Student: The target is an HTH tetR-type domain-containing protein from Flammeovirga.

Target sequence: MRPQKINDEELIKSIFQSIRSKGFDGVSIRDLEKCSGLKKASLYHRFPNGKIEMTQKVMAFVADWVSQNILSFLKDQNLDIETRLDKALENISLFYNNGEYTCLFKALSLENSYSIFDKELEKGMTNWIGAWEQFGIDKGLDPILAKENAVKVMIQIQGALTVSKVMKKNEVFTQTLKNIAQLYQL

Starting minibinder: EDELFRRLRGMNKSQLDMFLMNLPPRLKDTPRSESKRRELLALLDSGSDKGPSEIAEALVRILRS

Co-folded model of the target and the binder:
Amino acid sequence: MRPQKINDEELIKSIFQSIRSKGFDGVSIRDLEKCSGLKKASLYHRFPNGKIEMTQKVMAFVADWVSQNILSFLKDQNLDIETRLDKALENISLFYNNGEYTCLFKALSLENSYSIFDKELEKGMTNWIGAWEQFGIDKGLDPILAKENAVKVMIQIQGALTVSKVMKKNEVFTQTLKNIAQLYQL
Amino acid sequence: EDELFRRLRGMNKSQLDMFLMNLPPRLKDTPRSESKRRELLALLDSGSDKGPSEIAEALVRILRS
Repeated sequence: MRPQKINDEELIKSIFQSIRSKGFDGVSIRDLEKCSGLKKASLYHRFPNGKIEMTQKVMAFVADWVSQNILSFLKDQNLDIETRLDKALENISLFYNNGEYTCLFKALSLENSYSIFDKELEKGMTNWIGAWEQFGIDKGLDPILAKENAVKVMIQIQGALTVSKVMKKNEVFTQTLKNIAQLYQL
Repeated sequence: EDELFRRLRGMNKSQLDMFLMNLPPRLKDTPRSESKRRELLALLDSGSDKGPSEIAEALVRILRS
């Protein structure tokens, strides 16, 4: 007899897709039942603190994916600077579906969800900025400029995601990734 | 097309999973695209038992169909 068909990793991925599409306030327990294949009772058994806990697990999954597939390349001492940037930008494009999907920072930025997840959002942004800052230092920028460029990169990515989505023009996002390379003279 | 397939074959499992999570909502609402959507979602659900090469080849096969 197989008492359980879906493992935690698969369950978190399905919940991620729902939250990314509808946001924290927009996703219902029924939506989560549909995307997971689990009944409400089973969902709360796995996640006793409900939707907040599910969202925190999704944020941890995203943070881990970003760390392993984007931020680690920016900091990889075994890769030359150009290769670090190329791999990071490729995976940024993959993660945001070439500019078609909203960033989790934006999806959780509704007034109610922001106050709930502000510490996780701050940590995530700090990790992104820290990796770009280290990349700039390794490229040879002085520390002040490295930090300024790291913040500019995040502003450009977040702004481009919004503009690309509203305008329905993915080229805004892809051009922004090229502009980031130029910011580091690459 | 061939550049996309080369990229897919070079991806690790977590990258392929992200691609699979991103792709079904992009497909048009046609009978052919709906069939592809169902296959992509099935591949995502069964992917924990597969290696990256197996996932990539299945994905390429679905996209070519």

Tutor: Every structure and outcome here comes from a prediction model, and none from a binding measurement.

Student: What does S14N/D17Y do to the binder?

Tutor: The modelled interface deteriorates sharply. In helix 2, S14 hydrogen-bonds to target W65 and N69, and D17 forms a salt bridge with target K13. Tyrosine removes that charge and both edits add bulk, but the candidate has no reliable placement, so neither can be singled out.

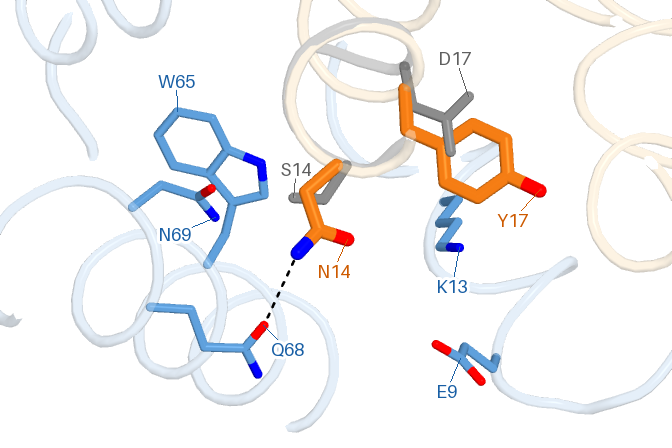
S14N/D17Y near target E9, K13, W65, Q68 and N69, with old side chains gray, new ones orange and target residues blue. In every panel, a dashed line is a polar contact in that particular model; the discussion ignores those that don't recur across predictions.

Student: And M21I/P24E/L41R?

Tutor: The modelled interface improves, and this becomes the parent sequence. I21 keeps methionine's packing against target K13, F16 and F61, though not Q17; a stiffer hydrophobic side chain may suit this aromatic patch. In helix 3, R41 reaches the backbone of target C35, where leucine had no lasting contact. Position 24 has none before or after. The credit cannot be divided.

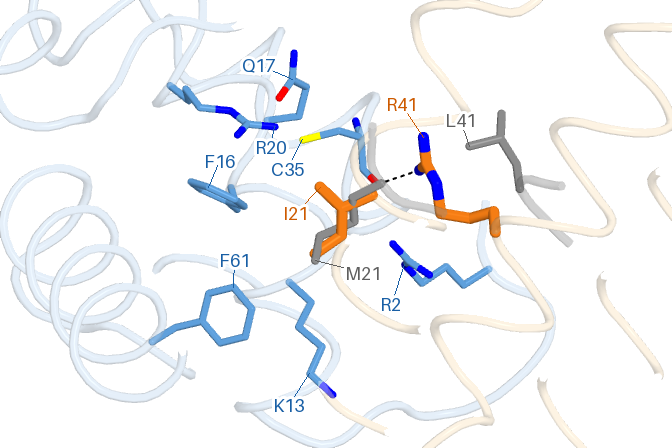
M21I/L41R with target R2, K13, F16, Q17, R20, C35 and F61.

Student: How does M18R/D45N fare?

Tutor: It is predicted to be strongly deleterious, leaving no dependable binding mode. M18 nestles among target F16, F61, W65, L94 and F95, and burying a charge there is probably costly. D45, which rests against target I6, changes too, so that remains an inference.

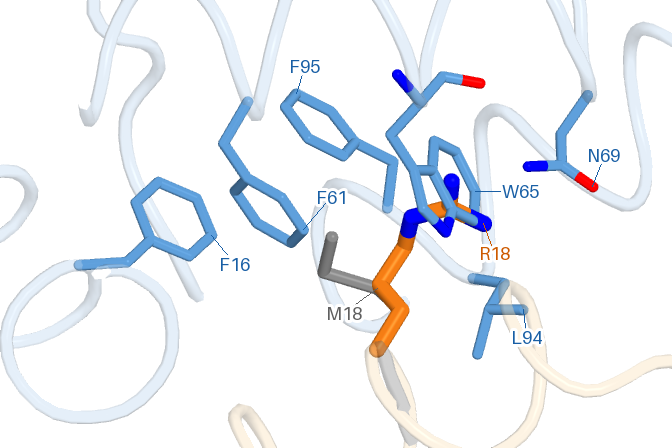
M18R overlaid on the parent's pose, with target F16, F61, W65, N69, L94 and F95.

Student: What about S14I/Q15I/D45M?

Tutor: The modelled interface deteriorates so much that the binder's position is uncertain. S14's hydrogen-bond partners include target Q68 and N69, while Q15 bonds to target N91. Isoleucine side chains cannot make such bonds, a plausible cause, although replacing D45 may contribute.

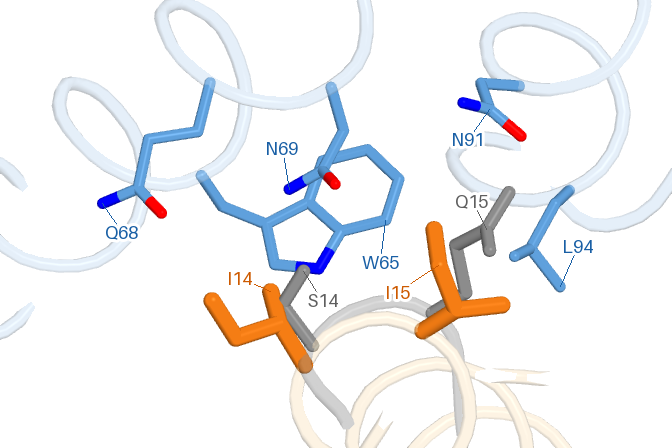
S14I/Q15I beside target W65, Q68, N69, N91 and L94.

Student: What happens with N22R/R41W/S46E?

Tutor: The predicted effect is severely deleterious, with no trustworthy docking. N22 hydrogen-bonds to target R20 and the backbones of L94 and Y101. Arginine may be too long here and would approach R20's like charge. Tryptophan also replaces R41's hydrogen-bonding group, and S46E puts an acid near target E10.

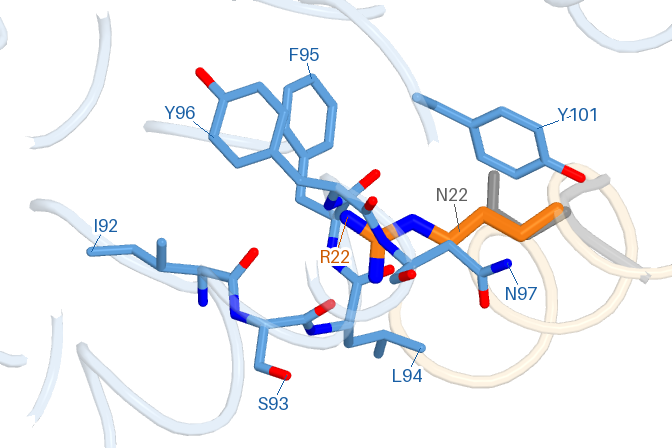
N22R overlaid on the parent's pose, with target residues I92 through N97 and Y101.

Student: And N12T/P25Q?

Tutor: This pair is predicted to be beneficial and joins the parent sequence. P25 only packs against target Q17. Glutamine keeps that contact, adds one with target Y101, and hydrogen-bonds to target R20 and Q17's backbone. Binder E24 now bonds to Q17 too. These gains may outweigh the loop's lost hydrogen bond to target N69, which T12 only grazes.

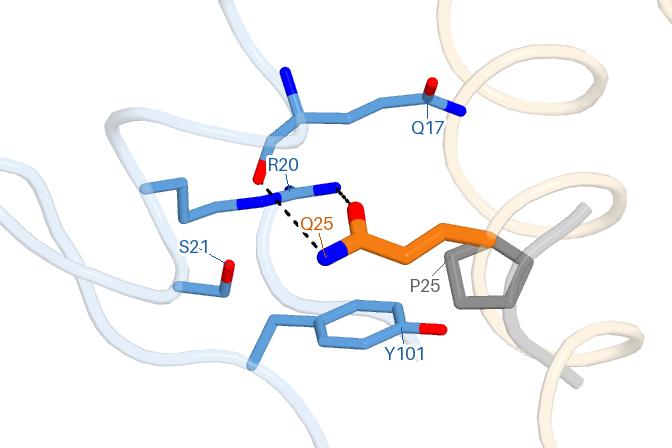
P25Q among target Q17, R20, S21 and Y101.

Student: What does D17E/F19Y/L44S give?

Tutor: The modelled interface deteriorates. E17 preserves the salt bridge to target K13, but its longer side chain approaches the like-charged target E9. Y19 lies against target L94 as phenylalanine does, and position 44 stays marginal. Elsewhere, binder S14 loses its bond to target Q68.

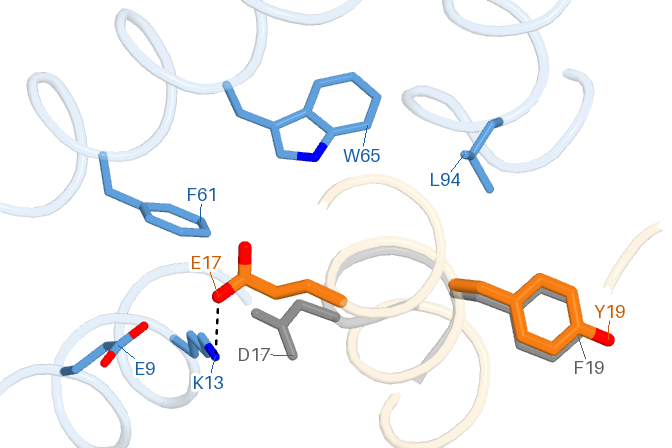
D17E/F19Y with target E9, K13, F61, W65 and L94.

Student: How about S14G/D45S?

Tutor: It is predicted to be deleterious. Glycine retains the backbone bond to target W65 but lacks serine's hydroxyl, which bonds to target W65, Q68 and N69. S45 touches target E10 but gives up aspartate's salt bridge to target R2. Either loss could matter.

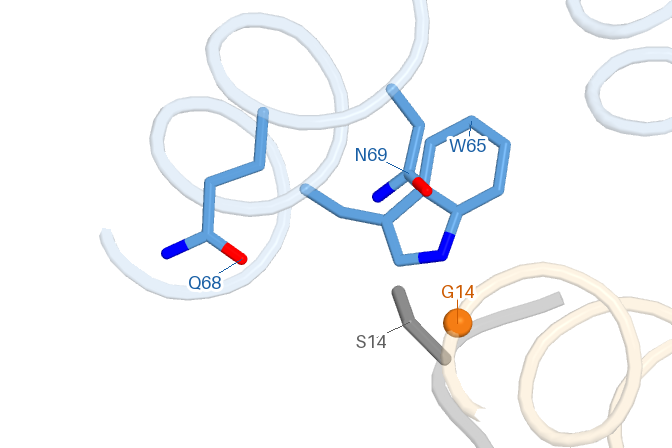
S14G beside target W65, Q68 and N69.

Student: And F19Y/D29G?

Tutor: Here the modelled interface improves, so both edits enter the parent sequence. Either ring at 19 packs against target L94, and loop position 29 makes no persistent contact, so local contacts don't explain the gain. Elsewhere, binder S48 gains a bond to target N7, and Q15 switches from target N91 to N69.

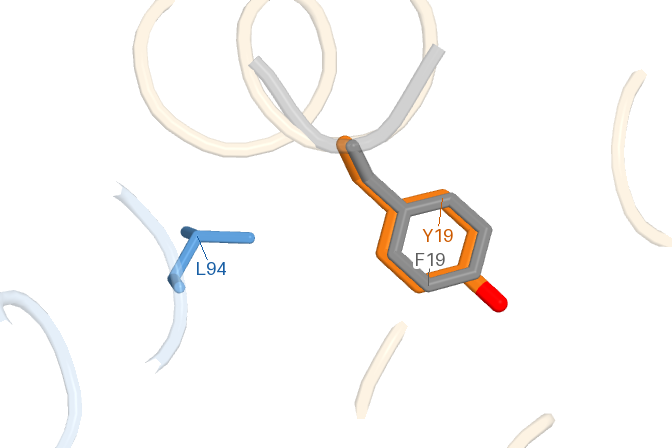
F19Y next to target L94.

Student: What comes of L23Q/R26A/L44S?

Tutor: The prediction is deleterious. A26 keeps a backbone bond to target Y101 but loses arginine's salt bridge to target E100. Q23, replacing a leucine with no regular target contact, just brushes target N97. S44 bonds to target E10, but binder D45 now sits near that like charge, and binder R7 loses its salt bridge to target E90.

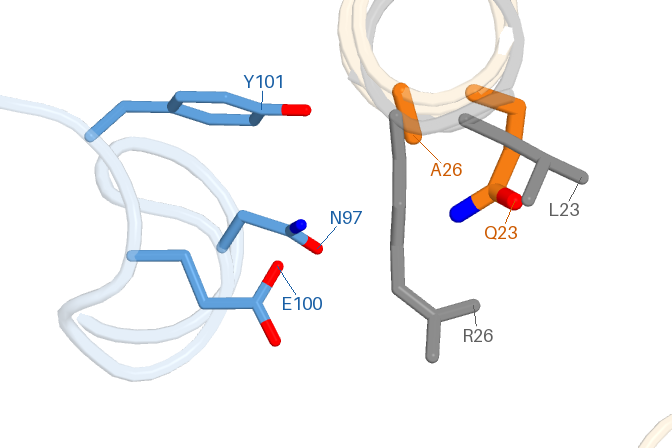
L23Q/R26A near target N97, E100 and Y101.

Student: What about Q15I/I21K?

Tutor: The modelled interface deteriorates drastically, and no convincing complex emerges. Isoleucine cannot reproduce Q15's bond to target N69. Lysine brings a positive charge to where I21 packs against target F16, F61 and the positive K13. Both look unfavorable, but their effects are not separated.

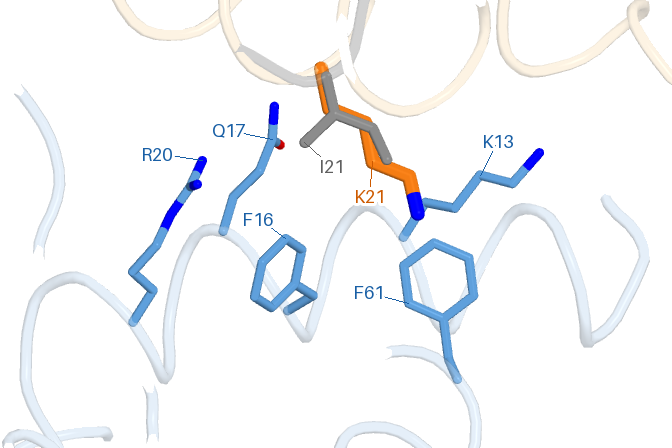
I21K overlaid on the parent's pose, with target K13, F16, Q17, R20 and F61.

Student: And D17E/L44S?

Tutor: This candidate is predicted to be deleterious. E17 again pairs with target K13 while nearing target E9. S44 again bonds to target E10, with binder D45 close to that acid and R7's salt bridge gone. Repulsion from either target glutamate could contribute.

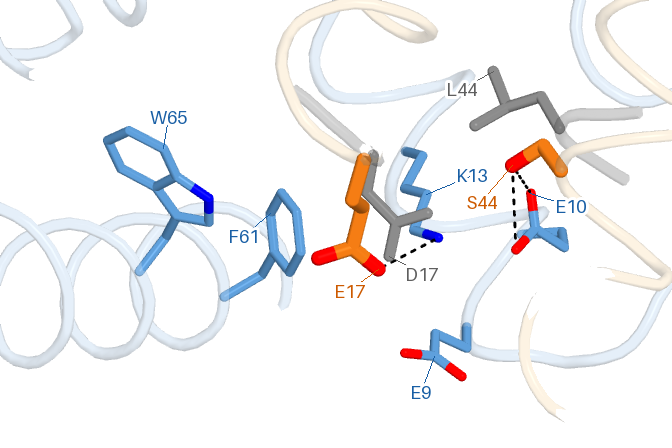
D17E/L44S with target E9, E10, K13, F61 and W65.

Student: How does S14G/L44S do?

Tutor: The modelled interface deteriorates greatly. G14 keeps only its backbone bond to target W65, and S44 hardly reaches target E10. Every candidate containing L44S fares worse, although leucine makes little target contact. It may support the binder's own helices, but L44S never appears alone.

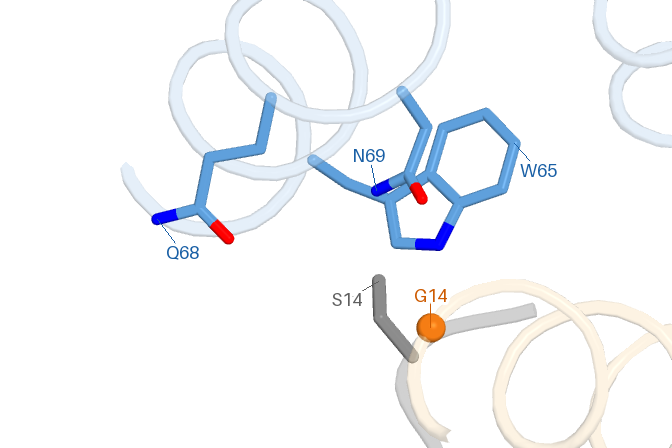
S14G with target W65, Q68 and N69.

Student: What about R26A/G47M?

Tutor: It is predicted to be roughly neutral, and the parent sequence stays. Alanine again loses the salt bridge to target E100 while keeping the backbone bond to Y101. M47 skims target E10 and K13, little more than glycine does. Unless methionine compensates, the bridge seems dispensable, which points to L23Q or L44S in the earlier R26A candidate.

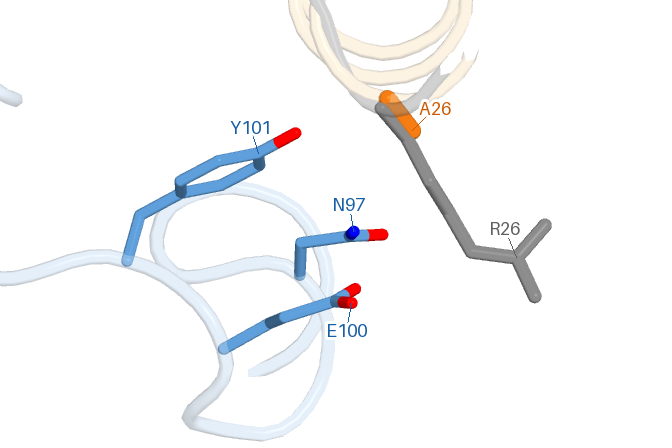
R26A beside target N97, E100 and Y101.

Student: And Q15L/D45K?

Tutor: The modelled interface deteriorates. L15 packs against target W65, N69 and L94 but gives up glutamine's hydrogen bond to N69. K45 still touches target I6 and adds a bond to the backbone of target S36. Meanwhile, binder I21 and Q25 lose backbone-mediated bonds involving target Q17, so the added contacts apparently fail to cover the losses.

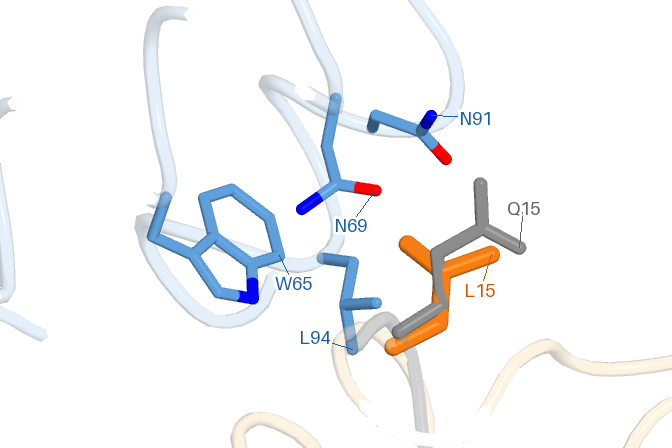
Q15L among target W65, N69, N91 and L94.

Student: Which design is best overall?

Tutor: The parent sequence carrying N12T/F19Y/M21I/P24E/P25Q/D29G/L41R. Its modelled interface is confidently predicted and greatly improved over the start.

Final sequence: EDELFRRLRGMTKSQLDMYLINLEQRLKGTPRSESKRRELRALLDSGSDKGPSEIAEALVRILRS

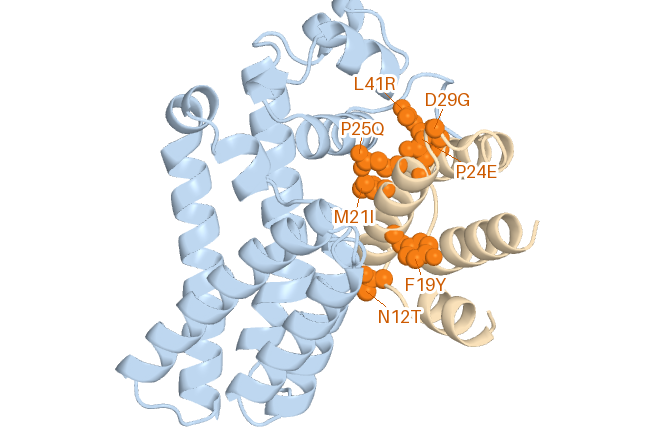
The final complex, with the target pale blue, the binder pale orange and side chains that differ from the start as orange spheres.

Student: What does this target want from a binder?

Tutor: The predictions favor a helix 2 with a hydrophobic center and polar flanks, though the edits come in groups, so individual preferences are inferred. M18 and I21 cover the target patch formed by F16, F61, W65, L94 and F95, and an aromatic ring at 19 meets L94. On one side, small, polar S14 and the amide of Q15 bond around target W65, Q68 and N69. On the other, the amides of N22 and Q25 engage target R20, Q17 and nearby backbone. A short acid at 17 suits target K13 while staying clear of E9.

At the edges, the models favor R41, L44 and D45, whereas R26's charge appears optional. They argue against positive charges at 18, 21 or 22, glycine or larger side chains at 14, hydrophobic replacements at 15 and serine at 44.